Student: On one strand of this target, an arginine sits beside a run of largely hydrophobic residues. What protein is it?

Tutor: The Restriction endonuclease type IV Mrr domain-containing protein from Atopobium minutum, possibly just one domain of it. Our binder is a nanobody. Every structure and outcome here is computed, and none is measured in an assay.

Student: Here are the sequences, numbered straight along each chain rather than by an antibody scheme.

Target: MSRQRAKGTRFETAIVRWLCSRTNNDGSTIYRKALSGMRDTGDIHIEAHGMIGIIEAKDHKQVAHALVERWQGQTIAERNNAHAEFGLLVIHTAGCGATEKSPTFGRNVVRMTLRDLSRISSAVIRIDGHEDSLWVQITLDDLLTLLED

Starting nanobody: QVQLQESGGGLVQAGGSLRLSCAASGNTSNIYAMGWYRQAPGKERELVASIDIFGYTNYADSVKGRFTISRDNAKNTVYLQMNSLKPEDTAVYYCAAVEFIPGLRGGRKVVVSFYWGQGTQVTVSS

A model of the two together, with the target as the first chain:
Amino acid sequence: MSRQRAKGTRFETAIVRWLCSRTNNDGSTIYRKALSGMRDTGDIHIEAHGMIGIIEAKDHKQVAHALVERWQGQTIAERNNAHAEFGLLVIHTAGCGATEKSPTFGRNVVRMTLRDLSRISSAVIRIDGHEDSLWVQITLDDLLTLLED
Amino acid sequence: QVQLQESGGGLVQAGGSLRLSCAASGNTSNIYAMGWYRQAPGKERELVASIDIFGYTNYADSVKGRFTISRDNAKNTVYLQMNSLKPEDTAVYYCAAVEFIPGLRGGRKVVVSFYWGQGTQVTVSS
């Protein structure tokens, strides 16, 4: 396993552990997915409000704007491959911890389309069919609020 | 409330350029993203370009390489530079702003609101 792959695997595991511990989830609805040989379906399976979602997790030394845009496209493709209702891109953020024990782990960012946000939140929004191309950024701490609501 | 004021539309020949401006006013502290949509007669409103507070942009395929969205970091004002205009770019162009307030655990719920300007006509003659 390459050092980059091992680093990404540790970050995926940290996300699952952190989410489960903060939501009292036993791992039945938030867990790491097995590797697929044919199509990538994301790193983590997650269920919220009766809907199935995926999480794509990225832990890189340098996070250029164009790389995030590429990861956003990957997240949508993986959501569609998994037949999931929403897709989340979690990025290890500079200055935040990469392990679930870090006091700053909750500050790591989550990016998702506005359409997918509307599926997992109680927010009042108007959807006119164009919000799939709009991306929002929140934190893992904010995601907990969406999961609990 | 957020109010949006567009300017810069007009009539231009094909191959020409225009620059649209949109200023947000009112309670702008939670504006997360701004952008441009357009609607031609008989068609649905479509995204043209958007930019968020982190600088991430998104463009419709039909305008990539010709249009550039930008934001004044000190102001809630966005610009759309439209180059190499084609007759099919003829539409009413609407500024949009997205207000986004992340939720807090045990407290404030997530709030998302769309605000629209009144629109500005862009006409590209052949």

How do they meet?

Tutor: That arginine, target R111, forms a salt bridge with binder D52 and lies against binder Y56, both in CDR2. CDR1 meets the target strand at V136 and Q137, while CDR3 covers target leucines and isoleucines. Each step mutates the incumbent, the best design so far.

Student: What happens with G55A+L104Q, in CDR2 and CDR3?

Tutor: The modelled interface is about as good as before, so the starting design stays. Binder position 55 only grazes target H65 either way, and the new glutamine just brushes target T145. Both look peripheral.

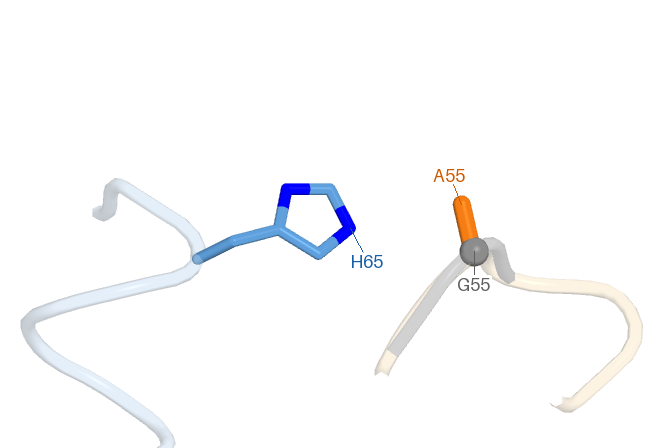
G55A near target H65, with the old side chain gray, the new one orange and target residues blue. Throughout, dashed lines are the polar contacts of just the one model drawn; the text goes by what most predictions agree on, which may be fewer bonds.

Student: And G103T+S113N, both in CDR3?

Tutor: Predicted binding is essentially unchanged, and neither is kept. The glycine was only just within reach of target D142, the serine had no lasting contact, and neither replacement finds a partner.

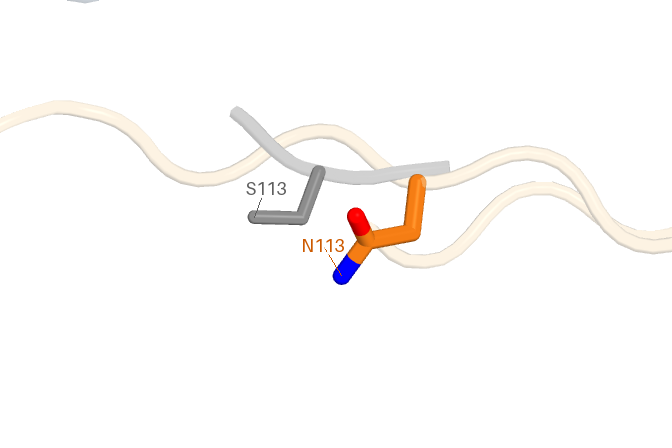
S113N, with no target residue near enough to be drawn.

Student: What about Y56R+V112N?

Tutor: The modelled interface deteriorates sharply, and no reliable pose emerges. Binder Y56 lay against target H65, V68 and R111, while binder V112, in CDR3, nestled against target L114 and I125. An arginine might repel R111, and an asparagine suits a greasy patch poorly, but either could be responsible.

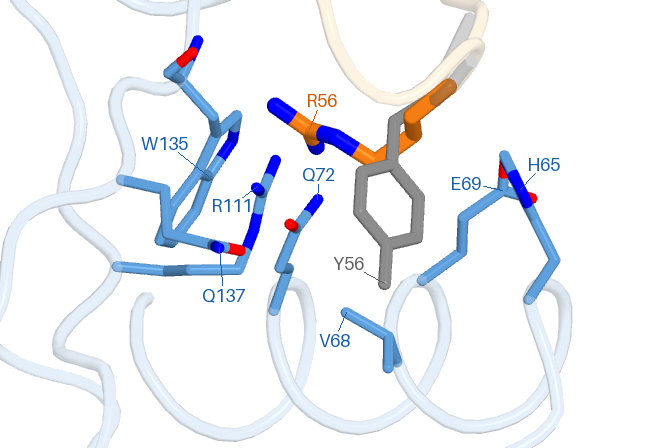
Y56R laid onto the earlier design's pose, with target residues including H65, V68 and R111.

Student: Suppose we make V110S+V111T in CDR3.

Tutor: That is predicted to strengthen binding, and it becomes the incumbent. Binder V110 rested on target L146. The serine instead hydrogen-bonds to target T145 and, through its backbone, to D149, so a small polar group seems to suit this helix end. Position 111 skims target A123 before and after. The contacts point to the serine, though the mutations are not tested separately.

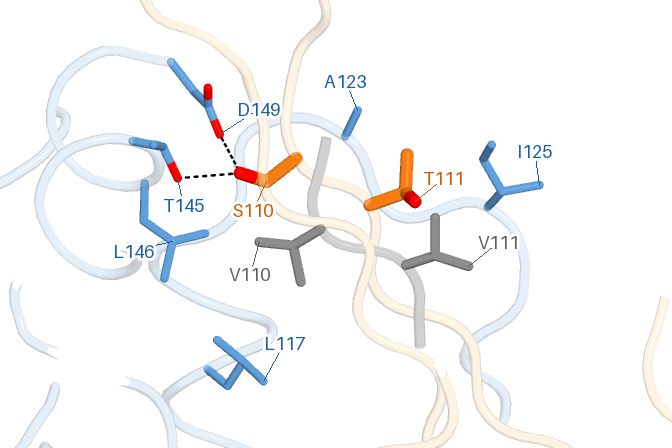
V110S+V111T, with target residues including A123, T145, L146 and D149.

Student: Then A33V in CDR1 with Y56F, as A33V+Y56F?

Tutor: The modelled interface improves, and both carry forward. The alanine hardly reached the target, whereas the larger valine presses against target L134 and V136. Binder F56 keeps the tyrosine's contacts with target H65, V68 and R111, suggesting that the hydroxyl is dispensable. Next door, binder T57 gains a backbone hydrogen bond to H65.

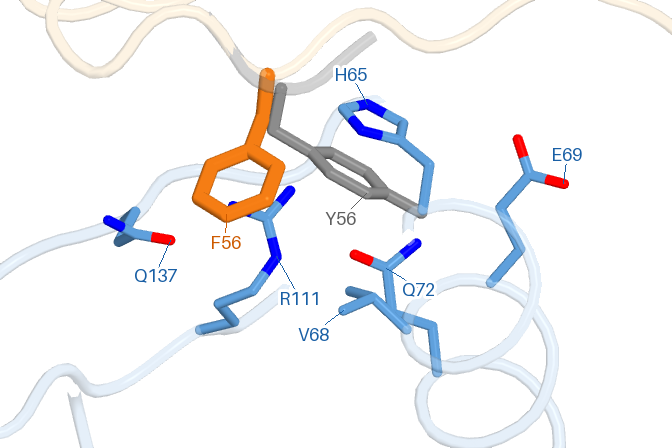
Y56F, with target residues including H65, V68 and R111.

Student: How does Y32L+T57A fare, in CDR1 and CDR2?

Tutor: Predicted binding stays about level, so the incumbent remains. The leucine keeps the tyrosine's contact with target I138 and adds V136, which binder V33 loses. The alanine retains the hydrogen bond to target H65, since a backbone bond needs no threonine side chain.

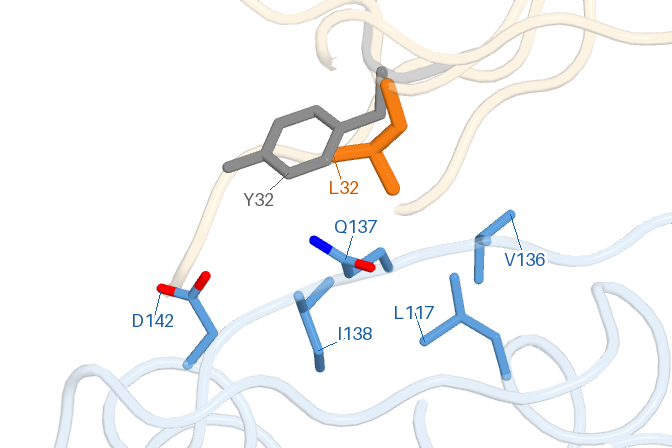
Y32L, with target residues including V136 and I138.

Student: And F56D+F100Y?

Tutor: It is predicted to weaken binding greatly, leaving no trustworthy pose. Aspartate might seem a partner for target R111, but it removes the ring lying against H65 and V68. In CDR3, binder F100 fitted against target I138, D142 and L146, where an added hydroxyl may be hard to accommodate. The blame cannot be divided.

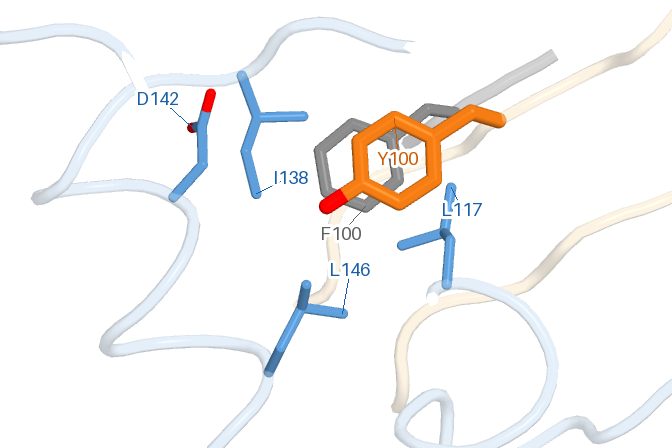
F100Y, with target L117, I138, D142 and L146.

Student: What does F54L+S110I do, in CDR2 and CDR3?

Tutor: The modelled interface deteriorates badly. The pose shifts, although the leucine still meets target Q137, as the phenylalanine did. The isoleucine keeps target L146 but loses the serine's hydrogen bonds to T145 and D149. That loss is a plausible cause, but the shift alters contacts elsewhere too.

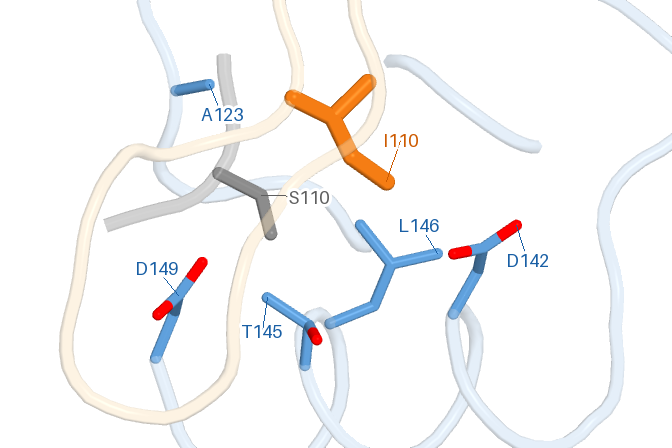
S110I, with target residues including T145, L146 and D149.

Student: Take N58S+F114Y, again in CDR2 and CDR3.

Tutor: Predicted binding weakens by a wide margin. Position 58 makes only glancing contacts with either side chain. Binder F114 sat against target L114, I125 and I127, and the tyrosine trades I125 for L134. Its extra bulk and hydroxyl may fit that hydrophobic patch poorly. A salt bridge from binder K64 to target E69 also disappears.

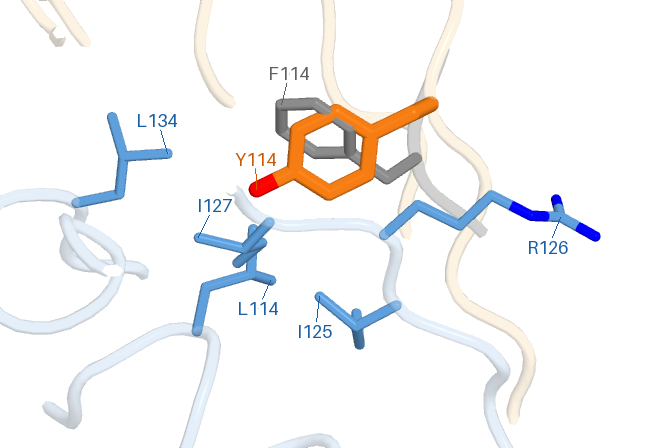
F114Y, with target residues including L114, I125, I127 and L134.

Student: What about swapping the aromatics, Y32F+F54Y?

Tutor: Here the modelled interface deteriorates steeply. Binder F32 keeps target I138 and adds L117 and V136, while binder Y54 still lies on target Q137. These contacts do not explain the result.

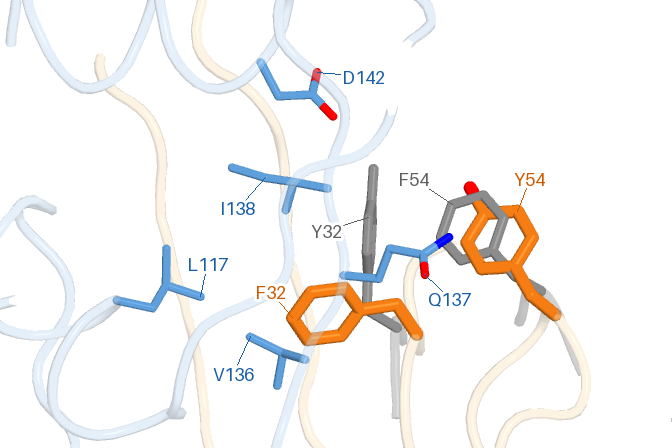
Y32F+F54Y, with target residues including L117, V136, Q137 and I138.

Student: And F54N+F114L?

Tutor: This pair is predicted to strengthen binding and becomes the incumbent. The asparagine nearly lets go of target Q137, so a ring there appears unnecessary. Binder L114 keeps target L114 and I125 but gives up I127. A smaller, flexible hydrophobe may settle more comfortably, though neither mutation can claim the gain alone.

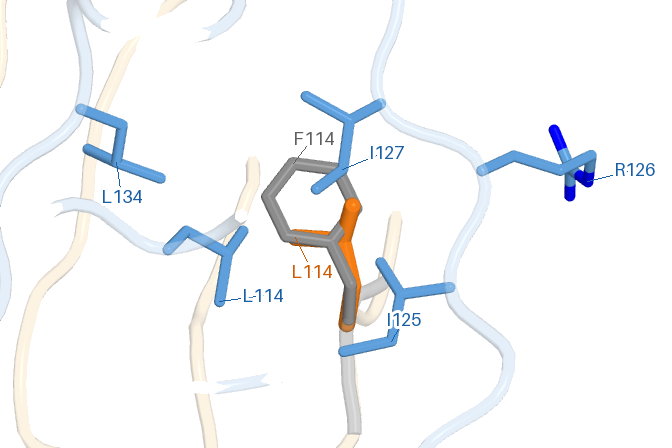
F114L, with target residues including L114, I125 and I127.

Student: What follows from S113D+L114G?

Tutor: The modelled interface deteriorates, so both are dropped. The serine brushed target I125, and the aspartate has no stable partner. The glycine gains a backbone hydrogen bond to target R126 but has no side chain to cover target L114 and I125, probably a poor exchange.

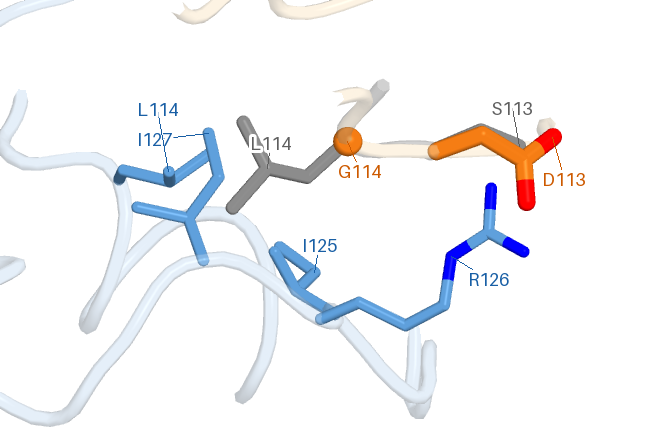
S113D+L114G, with target L114, I125, R126 and I127.

Student: How about adding positive charge with Y32K+G103R?

Tutor: Predicted binding hardly moves, and the incumbent holds. The lysine keeps the tyrosine's contact with target V136 but loses I138. Where the glycine only skimmed target T145, the arginine forms salt bridges with E148 and D149. However, binder R105 loses its own bridge to E148, so one arginine may simply be replacing another.

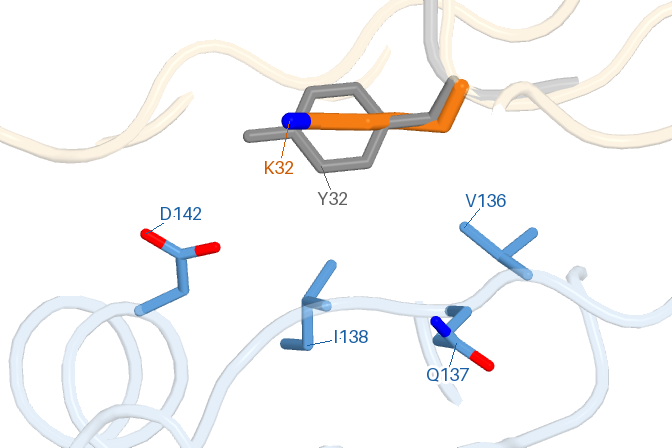
Y32K, with target residues including V136 and I138.

Student: And S110N+L114I?

Tutor: The modelled interface deteriorates severely. The asparagine keeps the serine's bonds to target T145 and D149 and even adds contacts. The isoleucine, though, barely reaches target L114 and loses I125, perhaps because it branches closer to the backbone than leucine. Binder T57 also loses its backbone bond to target H65. The lost packing is a suspect, but the asparagine is not cleared.

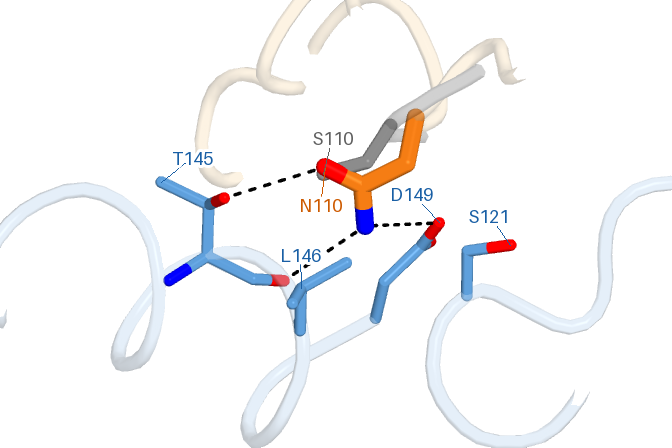
S110N, with target residues including T145, L146 and D149.

Student: What of Y32M+S50A, in CDR1 and CDR2?

Tutor: It is predicted to weaken binding. Position 50 only grazes target L134, before and after. The methionine keeps target V136 and loses I138, but so did the lysine without an overall penalty, so the cause is unclear.

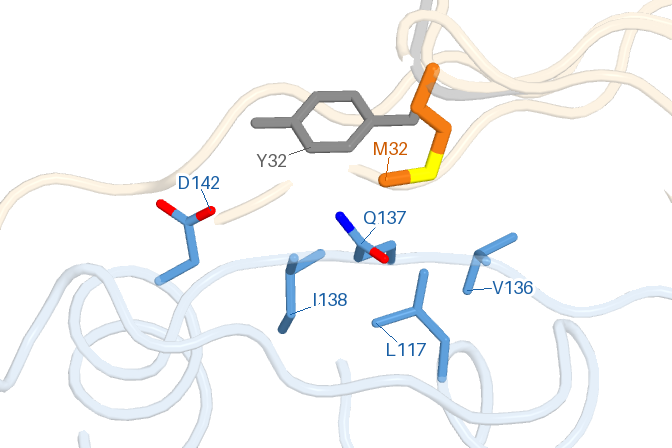
Y32M, with target residues including V136 and I138.

Student: Which design comes out best overall?

Tutor: The one carrying A33V+F54N+Y56F+V110S+V111T+F114L. Its modelled interface is greatly improved over the start, and the pose is predicted with confidence.

Its sequence is: QVQLQESGGGLVQAGGSLRLSCAASGNTSNIYVMGWYRQAPGKERELVASIDINGFTNYADSVKGRFTISRDNAKNTVYLQMNSLKPEDTAVYYCAAVEFIPGLRGGRKSTVSLYWGQGTQVTVSS

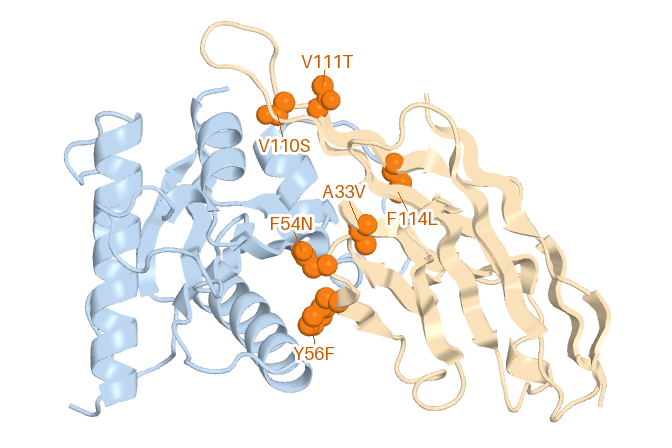
The final complex, with the target pale blue, the binder pale orange and side chains that differ from the start as orange spheres.

Student: So what does this target want from a binder?

Tutor: The predictions favor hydrophobic packing with a few well-placed polar contacts, bearing in mind that every mutation came paired with another.

In CDR2, they favor an aromatic ring at 56 against target H65, V68 and R111, with binder D52 pairing with R111 and the backbone of 57 bonding to H65. Position 54 can be small and polar. In CDR1, binder V33 meets target L134 and binder Y32 covers target V136 and I138, although leucine or lysine at 32 appears tolerable.

In CDR3, binder F100, V112 and L114 together cover the hydrophobic surface of target L114, L117, I125, I138 and L146. Serine at 110 supplies hydrogen bonds to target T145 and D149, and binder R105 pairs with target E148.

The predictions disfavor the designs with a charge at 56, tyrosine at 100, asparagine at 112, isoleucine or asparagine at 110, or tyrosine, glycine or isoleucine at 114. Extra contacts alone are no guarantee of stronger predicted binding.